The target is an alpha/beta fold hydrolase from Limosilactobacillus fermentum.

Target sequence: MELRADDGLRLNYQVVGHGQSLVFIHGFGGYQQVWTCQVEYFTSHGYQVVTYDQRNHGASQFDPNLDSIHRLSRDLQELLALPTITPPS

Starting nanobody binder, numbered sequentially along the chain: QVQLVESGGGLVQAGGSLRLSCAASGSSLSYLDVGWYRQAPGKQRELVAVIYSDGGTYYADSVEGRSTISSDNAKNTVYLQLSSLKPEDTAVYYCNALLFVPGDGMTVFAYWGQGTQVTVSS

The two are predicted to dock like this:
């Protein structure tokens, strides 16, 4: 799955399962598949699990101007606006 | 377990103002990034504003200059003040909280309120 952030950068993400959302964010130099076991565990326990490759990682596009932790937090907030990541009512 | 309760929505005339509230329980605001989202009928949900746990703020272009997000840590409540309201601001407004748990990487719990309706009449 691919998100186009508001600055035009494309981010690769996955959403699996249903329920309360959990997001696993890889560390520096990582990528979203490091979470495969956690994805399997939590989706079997009633969570919706979201993983993504942060900008400059994995299958996501490179941003040569990345200099802000708020941009990375914003990427997550834009991801959570997607219809596939809907809060249960 | 974090719970969020929105309030302050309602019917308002174009040009008017509203203050939306998001009362949090189960965690202090000092550990939460709190965002407001909105969804108009037939449209995709969009991010409106964020207050980060460090006190920084972000506003979407659609509301910049017409909105203020703030927190009252004593009441554990985040506010979104909307002014110069337009009919296109009509939507259900949702509060969202992100609780960050460090480890090998980061685990983030996302919590949502039930939403509060804002209706702006012309």
């Amino acid at each position: 799955m691919e998100l186009r952030a508001d600055d035009g950068l494309r981010l690769n993400y996955q959403v699996v399962g249903h329920g309360q959302s959990l997001v696993f964010i890889h560390g520096f130099g990582g990528y979203q598949q490091v979470w495969t076991c956690q994805v399997e565990y939590f989706t079997s326990h009633g969570y919706q699990v979201v993983t993504y490759d942060q900008r400059n990682h994995g299958a996501s596009q490179f941003d040569p101007n990345l200099d802000s932790i708020h941009r990375l937090s914003r990427d997550l907030q834009e991801l959570l606006a997607l219809p596939t990541i809907t809060p249960p009512s | 377990q974090v719970q969020l309760v929105e309030s302050g929505g309602g019917l308002v005339q174009a040009g008017g103002s509203l203050r939306l509230s998001c009362a949090a329980s189960g965690s202090s605001l000092s550990y939460l990034d709190v965002g407001w989202y909105r969804q108009a009928p037939g449209k995709q949900r969009e991010l409106v504003a964020v207050i980060y746990s460090d006190g920084g703020t972000y506003y979407a272009d659609s509301v910049e200059g017409r909105s203020t997000i703030s927190s009252d840590n004593a009441k554990n409540t985040v506010y979104l003040q909307l002014s110069s309201l337009k009919p296109e601001d009509t939507a259900v407004y949702y509060c969202n909280a992100l609780l960050f748990v460090p480890g090998d990487g980061m685990t983030v719990f996302a919590y949502w309120g039930q939403g509060t309706q804002v209706t702006v009449s012309s």

All structures and outcomes here are computed predictions, not experimental measurements.

## Round 1

The binder's L98 rests against target L76 and L80, while its V108 pairs backbones with target V23 and touches I25 and L76. True or false: L98E/V108Y weakens predicted binding.

True, and by a wide margin. No reliable bound structure emerges. A charge beside two leucines, or a large ring in valine's space, could be responsible. The starting design remains the parent, the design on which the next mutations are made.

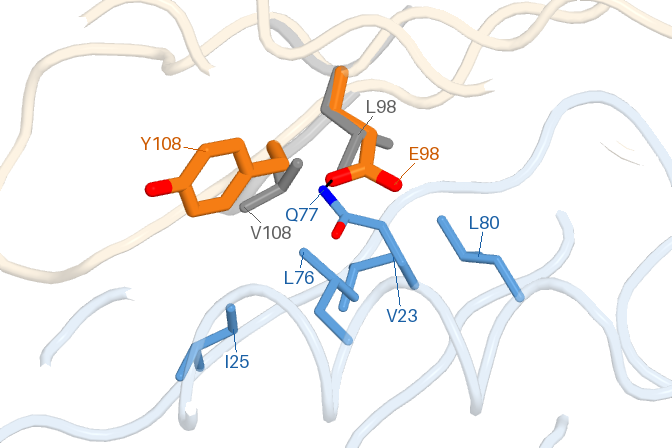
L98E/V108Y near target V23, I25, L76, Q77 and L80, with old side chains gray, new ones orange and target residues blue. Here and below, any dashes link polar atoms that lie close in one sampled model; the discussion ignores those that don't recur across predictions.

## Round 2

Binder T107 lies against target L22 and F24, and binder L98 against target L76 and L80. Would you expect L98N/T107I to help the binder engage?

Yes, it is predicted to help, and both mutations carry forward. I107 contacts target F24, while N98 only grazes target L76, Q77 and L80. Isoleucine may suit the aromatic neighbor better than polar threonine does, though either mutation could supply the gain.

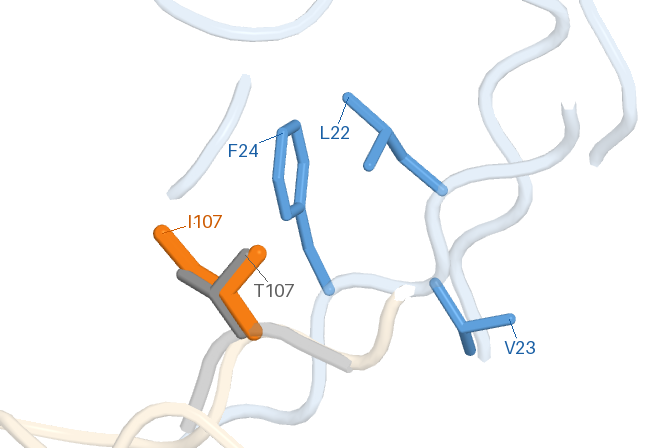
T107I beside target L22, V23 and F24.

## Round 3

In the new parent, N98 skims the target helix, F100 touches target L76, and F109 touches target L22. What would you expect from N98P/F100T/F109L?

Expect weaker binding, so the parent stays. P98 sits closer against target L76, Q77 and L80, and L109 meets target Q20 and L22, but T100 has no lasting contact. Losing the ring at 100, or placing proline in a strand, may outweigh the added contacts.

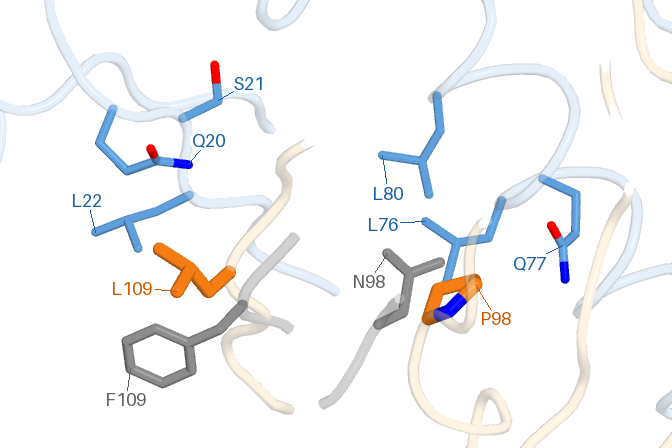
N98P and F109L with target Q20, S21, L22, L76, Q77 and L80.

## Round 4

Binder Y52 leans on target H70 and S73, and binder F109 on target L22. True or false: Y52V/F109Y makes this a weaker binder in the model.

False; predicted binding barely shifts, and the parent is kept. V52 loses touch with the target, Y109 holds on to target L22, and binder I107 gains target W35. Either the ring at 52 is dispensable here or the two mutations offset each other.

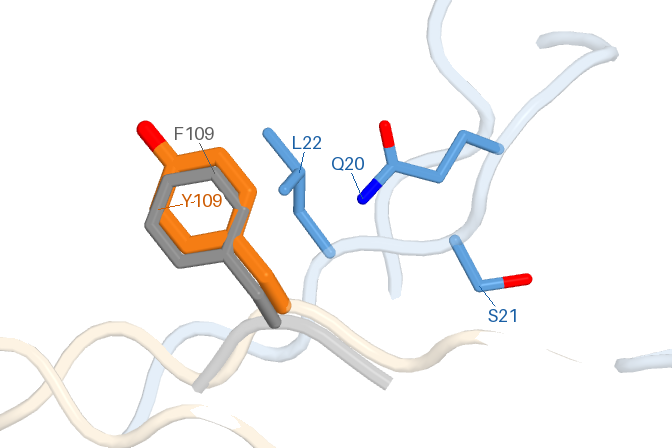
F109Y next to target Q20, S21 and L22.

## Round 5

The parent's I107 contacts target F24, and its Y111 both touches and hydrogen-bonds to target Q20. Would you expect I107L/Y111S to improve engagement?

No, it is predicted to hinder engagement and is dropped. L107 reaches target L22 as well as F24, but S111 makes no stable contact. Serine is probably too short to reach Q20, and leucine's different branching may also carry a cost.

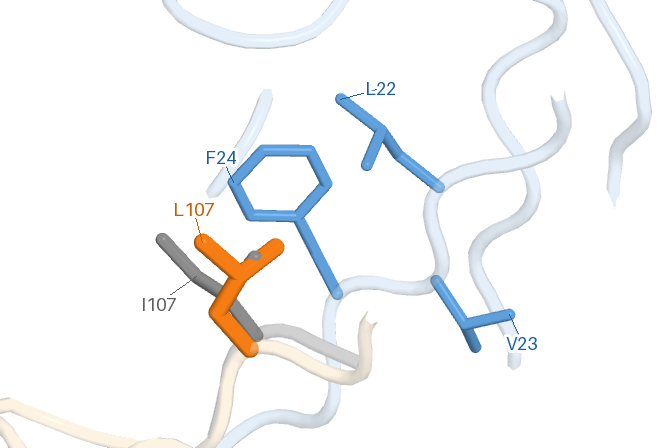
I107L against target L22, V23 and F24.

## Round 6

Binder Y52 meets target H70 and S73, while binder F100 and I107 meet target L76 and F24, respectively. What would you expect if Y52N/F100V/I107G were applied?

Expect much weaker binding; the parent stands. The model cannot place this binder with confidence. Shrinking three side chains at once plausibly strips away too much nonpolar surface, and glycine may also loosen the binder's CDR3 loop.

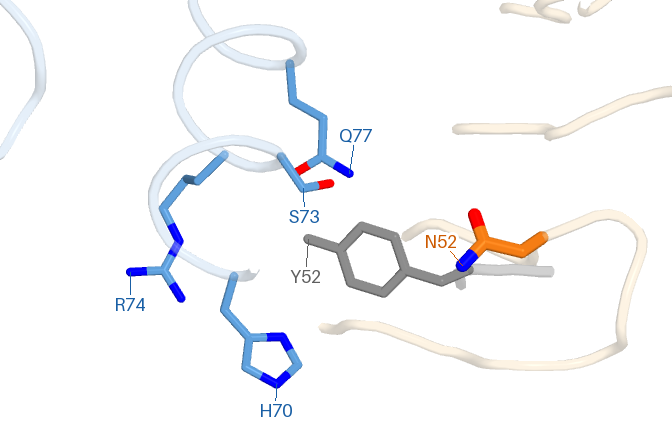
Y52N near target H70, S73, R74 and Q77.

## Round 7

Three binder residues make only glancing contact: D33 with target Q77, N98 with target L76, Q77 and L80, and G105 with target I25, H26, G27 and W35. True or false: D33G/N98M/G105L lowers predicted affinity.

True, so the mutations are discarded. M98 settles against its three neighbors, but G33 and L105 find no steady partner. Binder F100 and V108 both lose target L76, and V108 also loses I25. Extra bulk at 98 or 105 may displace the loop.

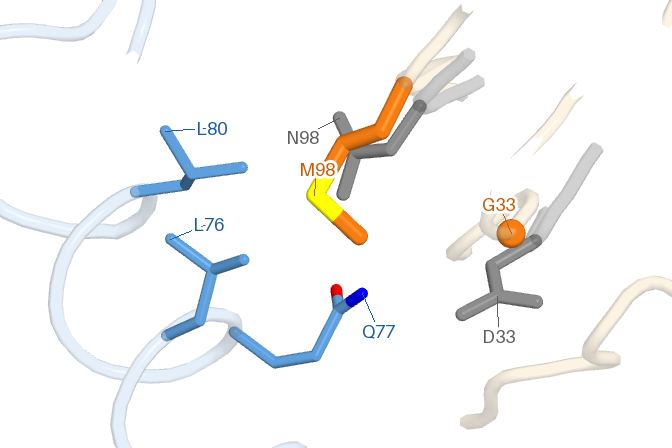
N98M and D33G with target L76, Q77 and L80.

## Round 8

Binder D33 brushes target Q77, binder Y58 hydrogen-bonds to target D6 and touches R74, and binder M106 pairs backbones with target I25. Would you expect D33N/Y58H/M106V to help?

Yes, the predicted gain is large, and all three enter the parent. H58 gives up target D6 for a hydrogen bond to R74, V106 keeps the backbone bond, and N33 remains peripheral. Binder F100 gains target I25 and S73, and binder P102 gains target F28, although some contacts farther along CDR3 disappear. Valine favors extended strands and may steady the loop, but its share of the gain is not isolated.

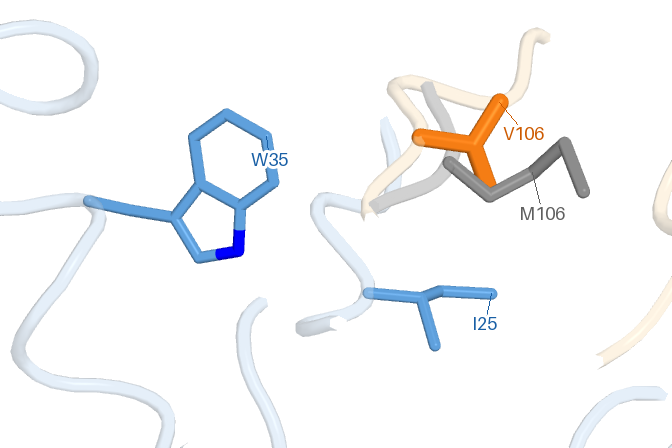
M106V beside target I25 and W35.

## Round 9

Binder P102 now nestles among target F28, I69 and L72, and binder G103 forms a backbone hydrogen bond with F28. Binder I107 touches target L22, F24 and W35. What would you expect from P102W/G103I/I107F?

Expect far weaker binding, leaving the parent in place. With no dependable bound structure, the cause is uncertain. All three replacements are larger and may overcrowd a close fit, and the turn may rely on the backbone shapes that proline and glycine allow.

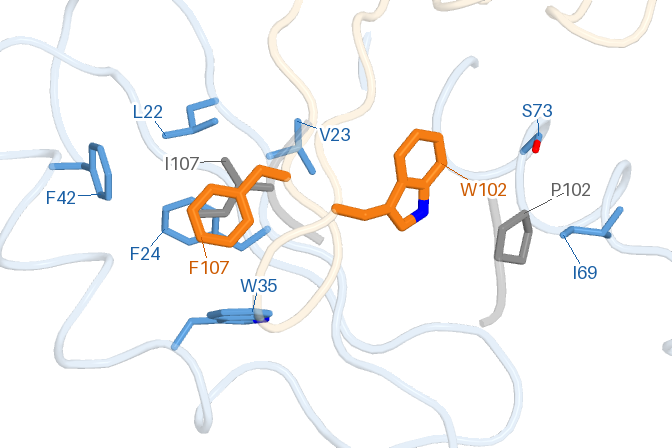
I107F and P102W among target L22, V23, F24, W35, F42, I69 and S73.

## Round 10

The binder's G105 only skims target I25, H26, G27 and W35, while its F109 contacts target Q20 and L22. True or false: G105S/F109I weakens modelled binding.

False, predicted binding strengthens, and this becomes the parent. S105 fits against target H26 and W35 and hydrogen-bonds to the backbone of G27. I109 retains target L22. Serine seems small enough to fit while adding a polar anchor, though strand-favoring isoleucine may contribute too.

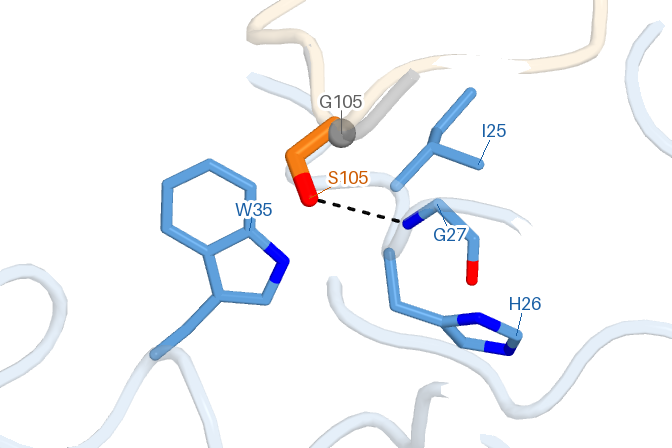
G105S with target I25, H26, G27 and W35.

## Round 11

Binder D54 touches and hydrogen-bonds to target H70, which binder G56 just reaches. Would you expect D54A/G56Q to aid engagement?

No, it is predicted to hinder engagement severely and is rejected. A54 loses the histidine, and Q56 still only grazes it. The binder shifts, and its Y52 also lets go of target H70. Aspartate may pin this CDR2 turn to the target, or the turn may need glycine's flexibility.

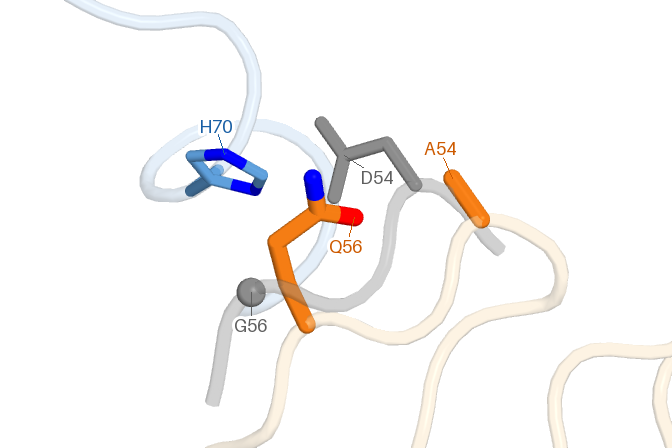
D54A/G56Q beside target H70.

## Round 12

The parent's H58 hydrogen-bonds to target R74, its I107 touches target F24 and W35, and its I109 touches target L22. What would you expect from H58Y/I107L/I109F?

Expect weaker binding; none is kept. Y58 moves its hydrogen bond to target D6, L107 trades target W35 for L22, and F109 stays on L22. Leucine at 107 also accompanies the loss in round 5, suggesting a preference for isoleucine, although neither round tests it alone.

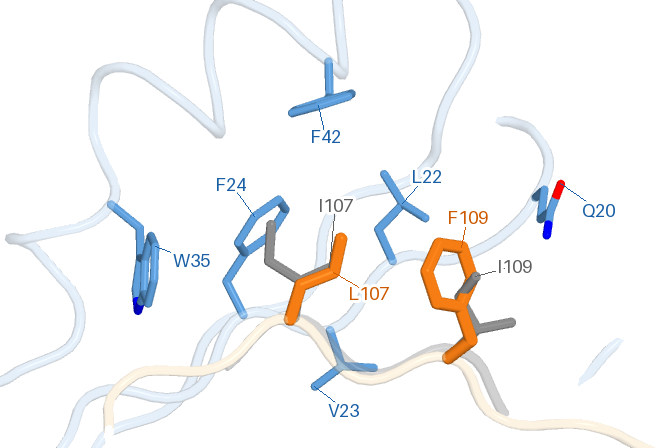
I107L and I109F near target Q20, L22, V23, F24, W35 and F42.

## Round 13

Binder N98 lightly contacts the target helix, binder F100 spans target I25, S73 and L76, and binder V106 pairs backbones with I25. True or false: N98Q/F100G/V106G reduces predicted binding.

True, sharply, so the parent is unchanged. Q98 touches target L76 and L80 and hydrogen-bonds to Q77, and G106 preserves the backbone bond. However, G100 holds nothing, and binder P102 slips from target F28 and I69. The glycines probably leave a hydrophobic gap and a floppier loop.

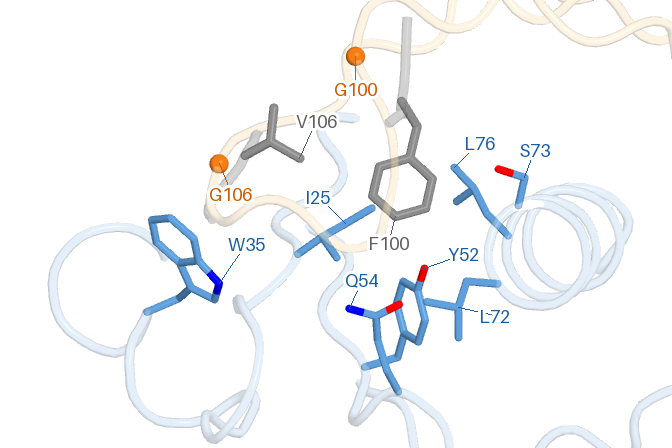
V106G and F100G with the target's I25, W35, Y52, Q54, L72, S73 and L76.

## Round 14

Binder S105 touches target H26 and W35 and bonds to G27, beside the backbone link from binder V106 to target I25. Would you expect S105F/V106M to help?

No, predicted binding falls steeply, and the pair is set aside. M106 maintains the link, but F105 keeps only target W35, and binder F100 loses target I25 and S73. Phenylalanine lacks serine's hydroxyl and may wedge the loop away; methionine may also support the strand less well.

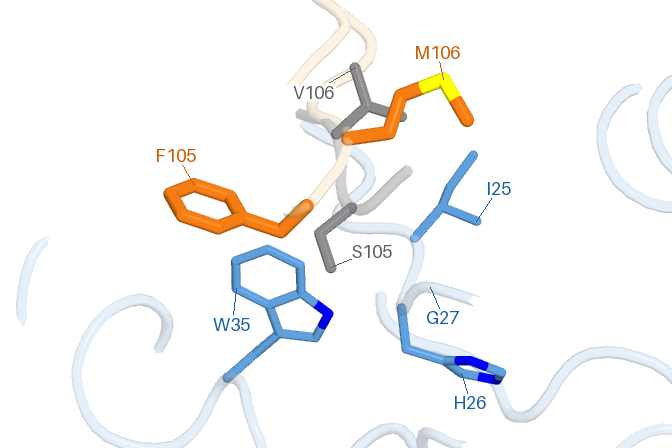
S105F/V106M next to target I25, H26, G27 and W35.

## Round 15

Binder G103 and V108 form backbone hydrogen bonds with target F28 and V23, respectively, and V108 also touches target I25. What would you expect if G103R/V108L were applied?

Expect much weaker binding, so the parent remains. L108 keeps valine's contacts and adds target L76, but R103 loses the backbone bond and merely brushes target G27 and F28. Together with round 9, this suggests that the turn needs glycine, though crowding at 108 is also possible.

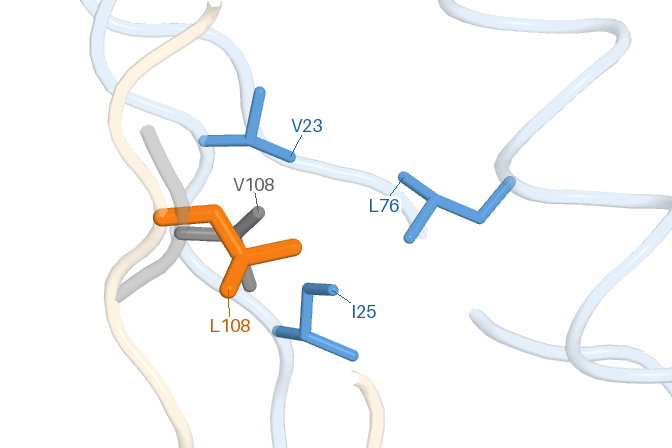
V108L against target V23, I25 and L76.

## Round 16

Binder D104 sits at the fringe of target I25, H26 and G27, and binder V106 bonds to the I25 backbone. True or false: D104I/V106I makes a weaker predicted binder.

True, and neither mutation is retained. I106 adds packing against target I25, while I104 stays at the fringe. Binder P102 loses target F28 and L72, and binder S105 loses target H26. Aspartate suits tight turns better than isoleucine, so the loop tip may be distorted.

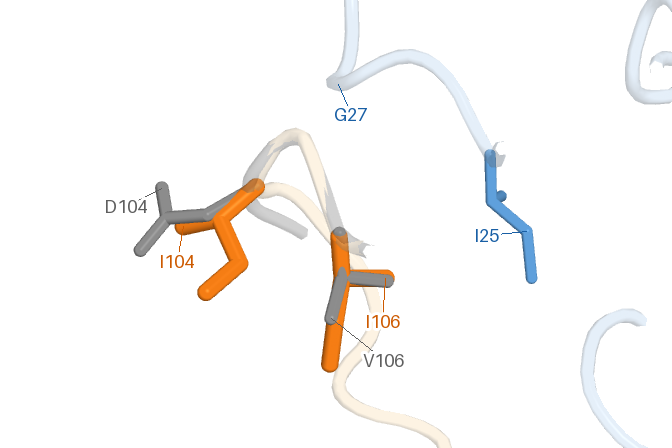
D104I/V106I near target I25 and G27.

## Round 17

Target Q77 is grazed by binder G35 and contacted by binder V50. Binder Y52 touches target H70 and S73 and bonds to the H70 backbone. Would you expect G35T/V50Y/Y52Q to improve engagement?

No, the model predicts a large loss, and the parent is retained. T35 hydrogen-bonds to target Q77, Y50 lies against target R74 and Q77, and Q52 bonds to target H70 and S73. Yet the binder shifts, its D54 loses the H70 bond, and its F100 leaves target I25 and S73. Added bulk may create new contacts at the expense of better ones.

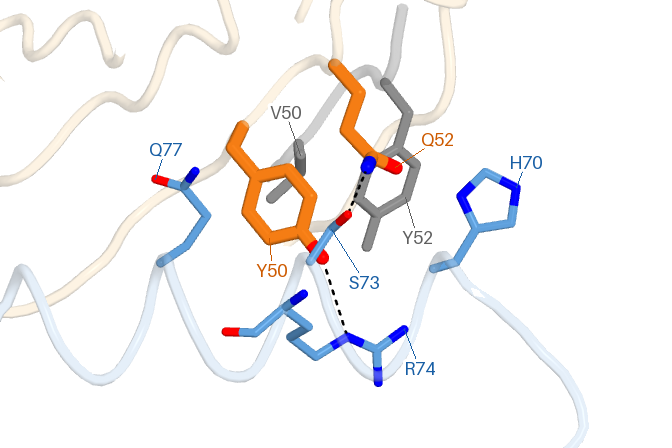
Y52Q and V50Y with target H70, S73, R74 and Q77.

## Round 18

Binder N33 skims target Q77, binder D54 bonds to target H70, and binder S105 engages target H26, G27 and W35. What would you expect from N33D/D54T/S105A?

Expect far weaker binding; these mutations are left behind. D33 remains marginal, T54 loses target H70, and A105 keeps only target W35. Binder F100 again loses target I25 and S73. Removing two hydrogen-bonding anchors together is a likely cause.

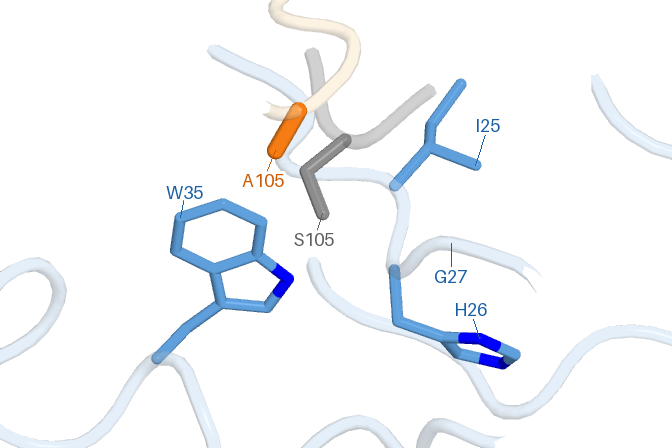
S105A beside target I25, H26, G27 and W35.

## What this target wants

The best design comes from round 10 and is predicted to bind far better than the start. It carries D33N/Y58H/L98N/G105S/M106V/T107I/F109I.

Final sequence: QVQLVESGGGLVQAGGSLRLSCAASGSSLSYLNVGWYRQAPGKQRELVAVIYSDGGTHYADSVEGRSTISSDNAKNTVYLQLSSLKPEDTAVYYCNANLFVPGDSVIVIAYWGQGTQVTVSS

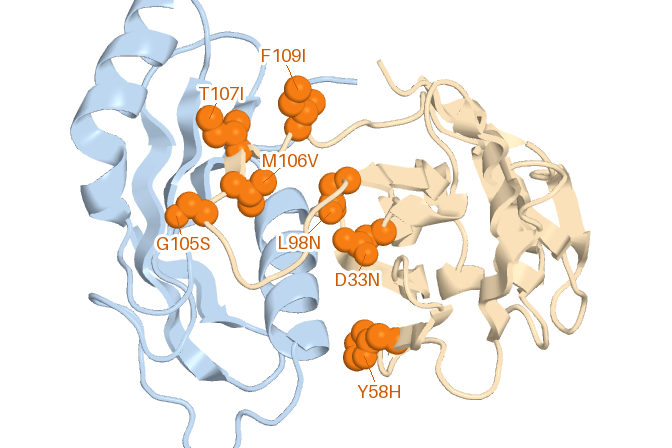
The whole final complex, with the target pale blue, the binder pale orange and side chains that differ from the start as orange spheres.

The predictions favor a CDR3 that runs alongside the target's strand, with binder V106 and V108 pairing backbones with target I25 and V23. Beta-branched hydrophobic residues suit binder positions 106 to 109, where I107 covers target F24 and W35 and I109 covers target L22. The loop's preferred form also has an aromatic F100 against target I25, S73 and L76, compact P102 and G103 at target F28, and a small hydrogen-bonding S105 at target G27.

Along the target helix, they favor polar partners: binder D54 for target H70 and binder H58 for target R74. Binder Y52 also holds H70, though valine is tolerated in one combination. Binder Y37, L47 and V50 surround target Q77, and binder W112 covers target L80, T86 and P87; of these four binder positions, only 50 is varied.

The predictions disfavor designs that shrink binder F100, replace G103 or D54, or add bulk at 105 or 108. Tighter packing at 98 brings no evident reward. Because every mutation arrives with others, these preferences are inferences, but new contacts repeatedly fail to pay when existing anchors are lost.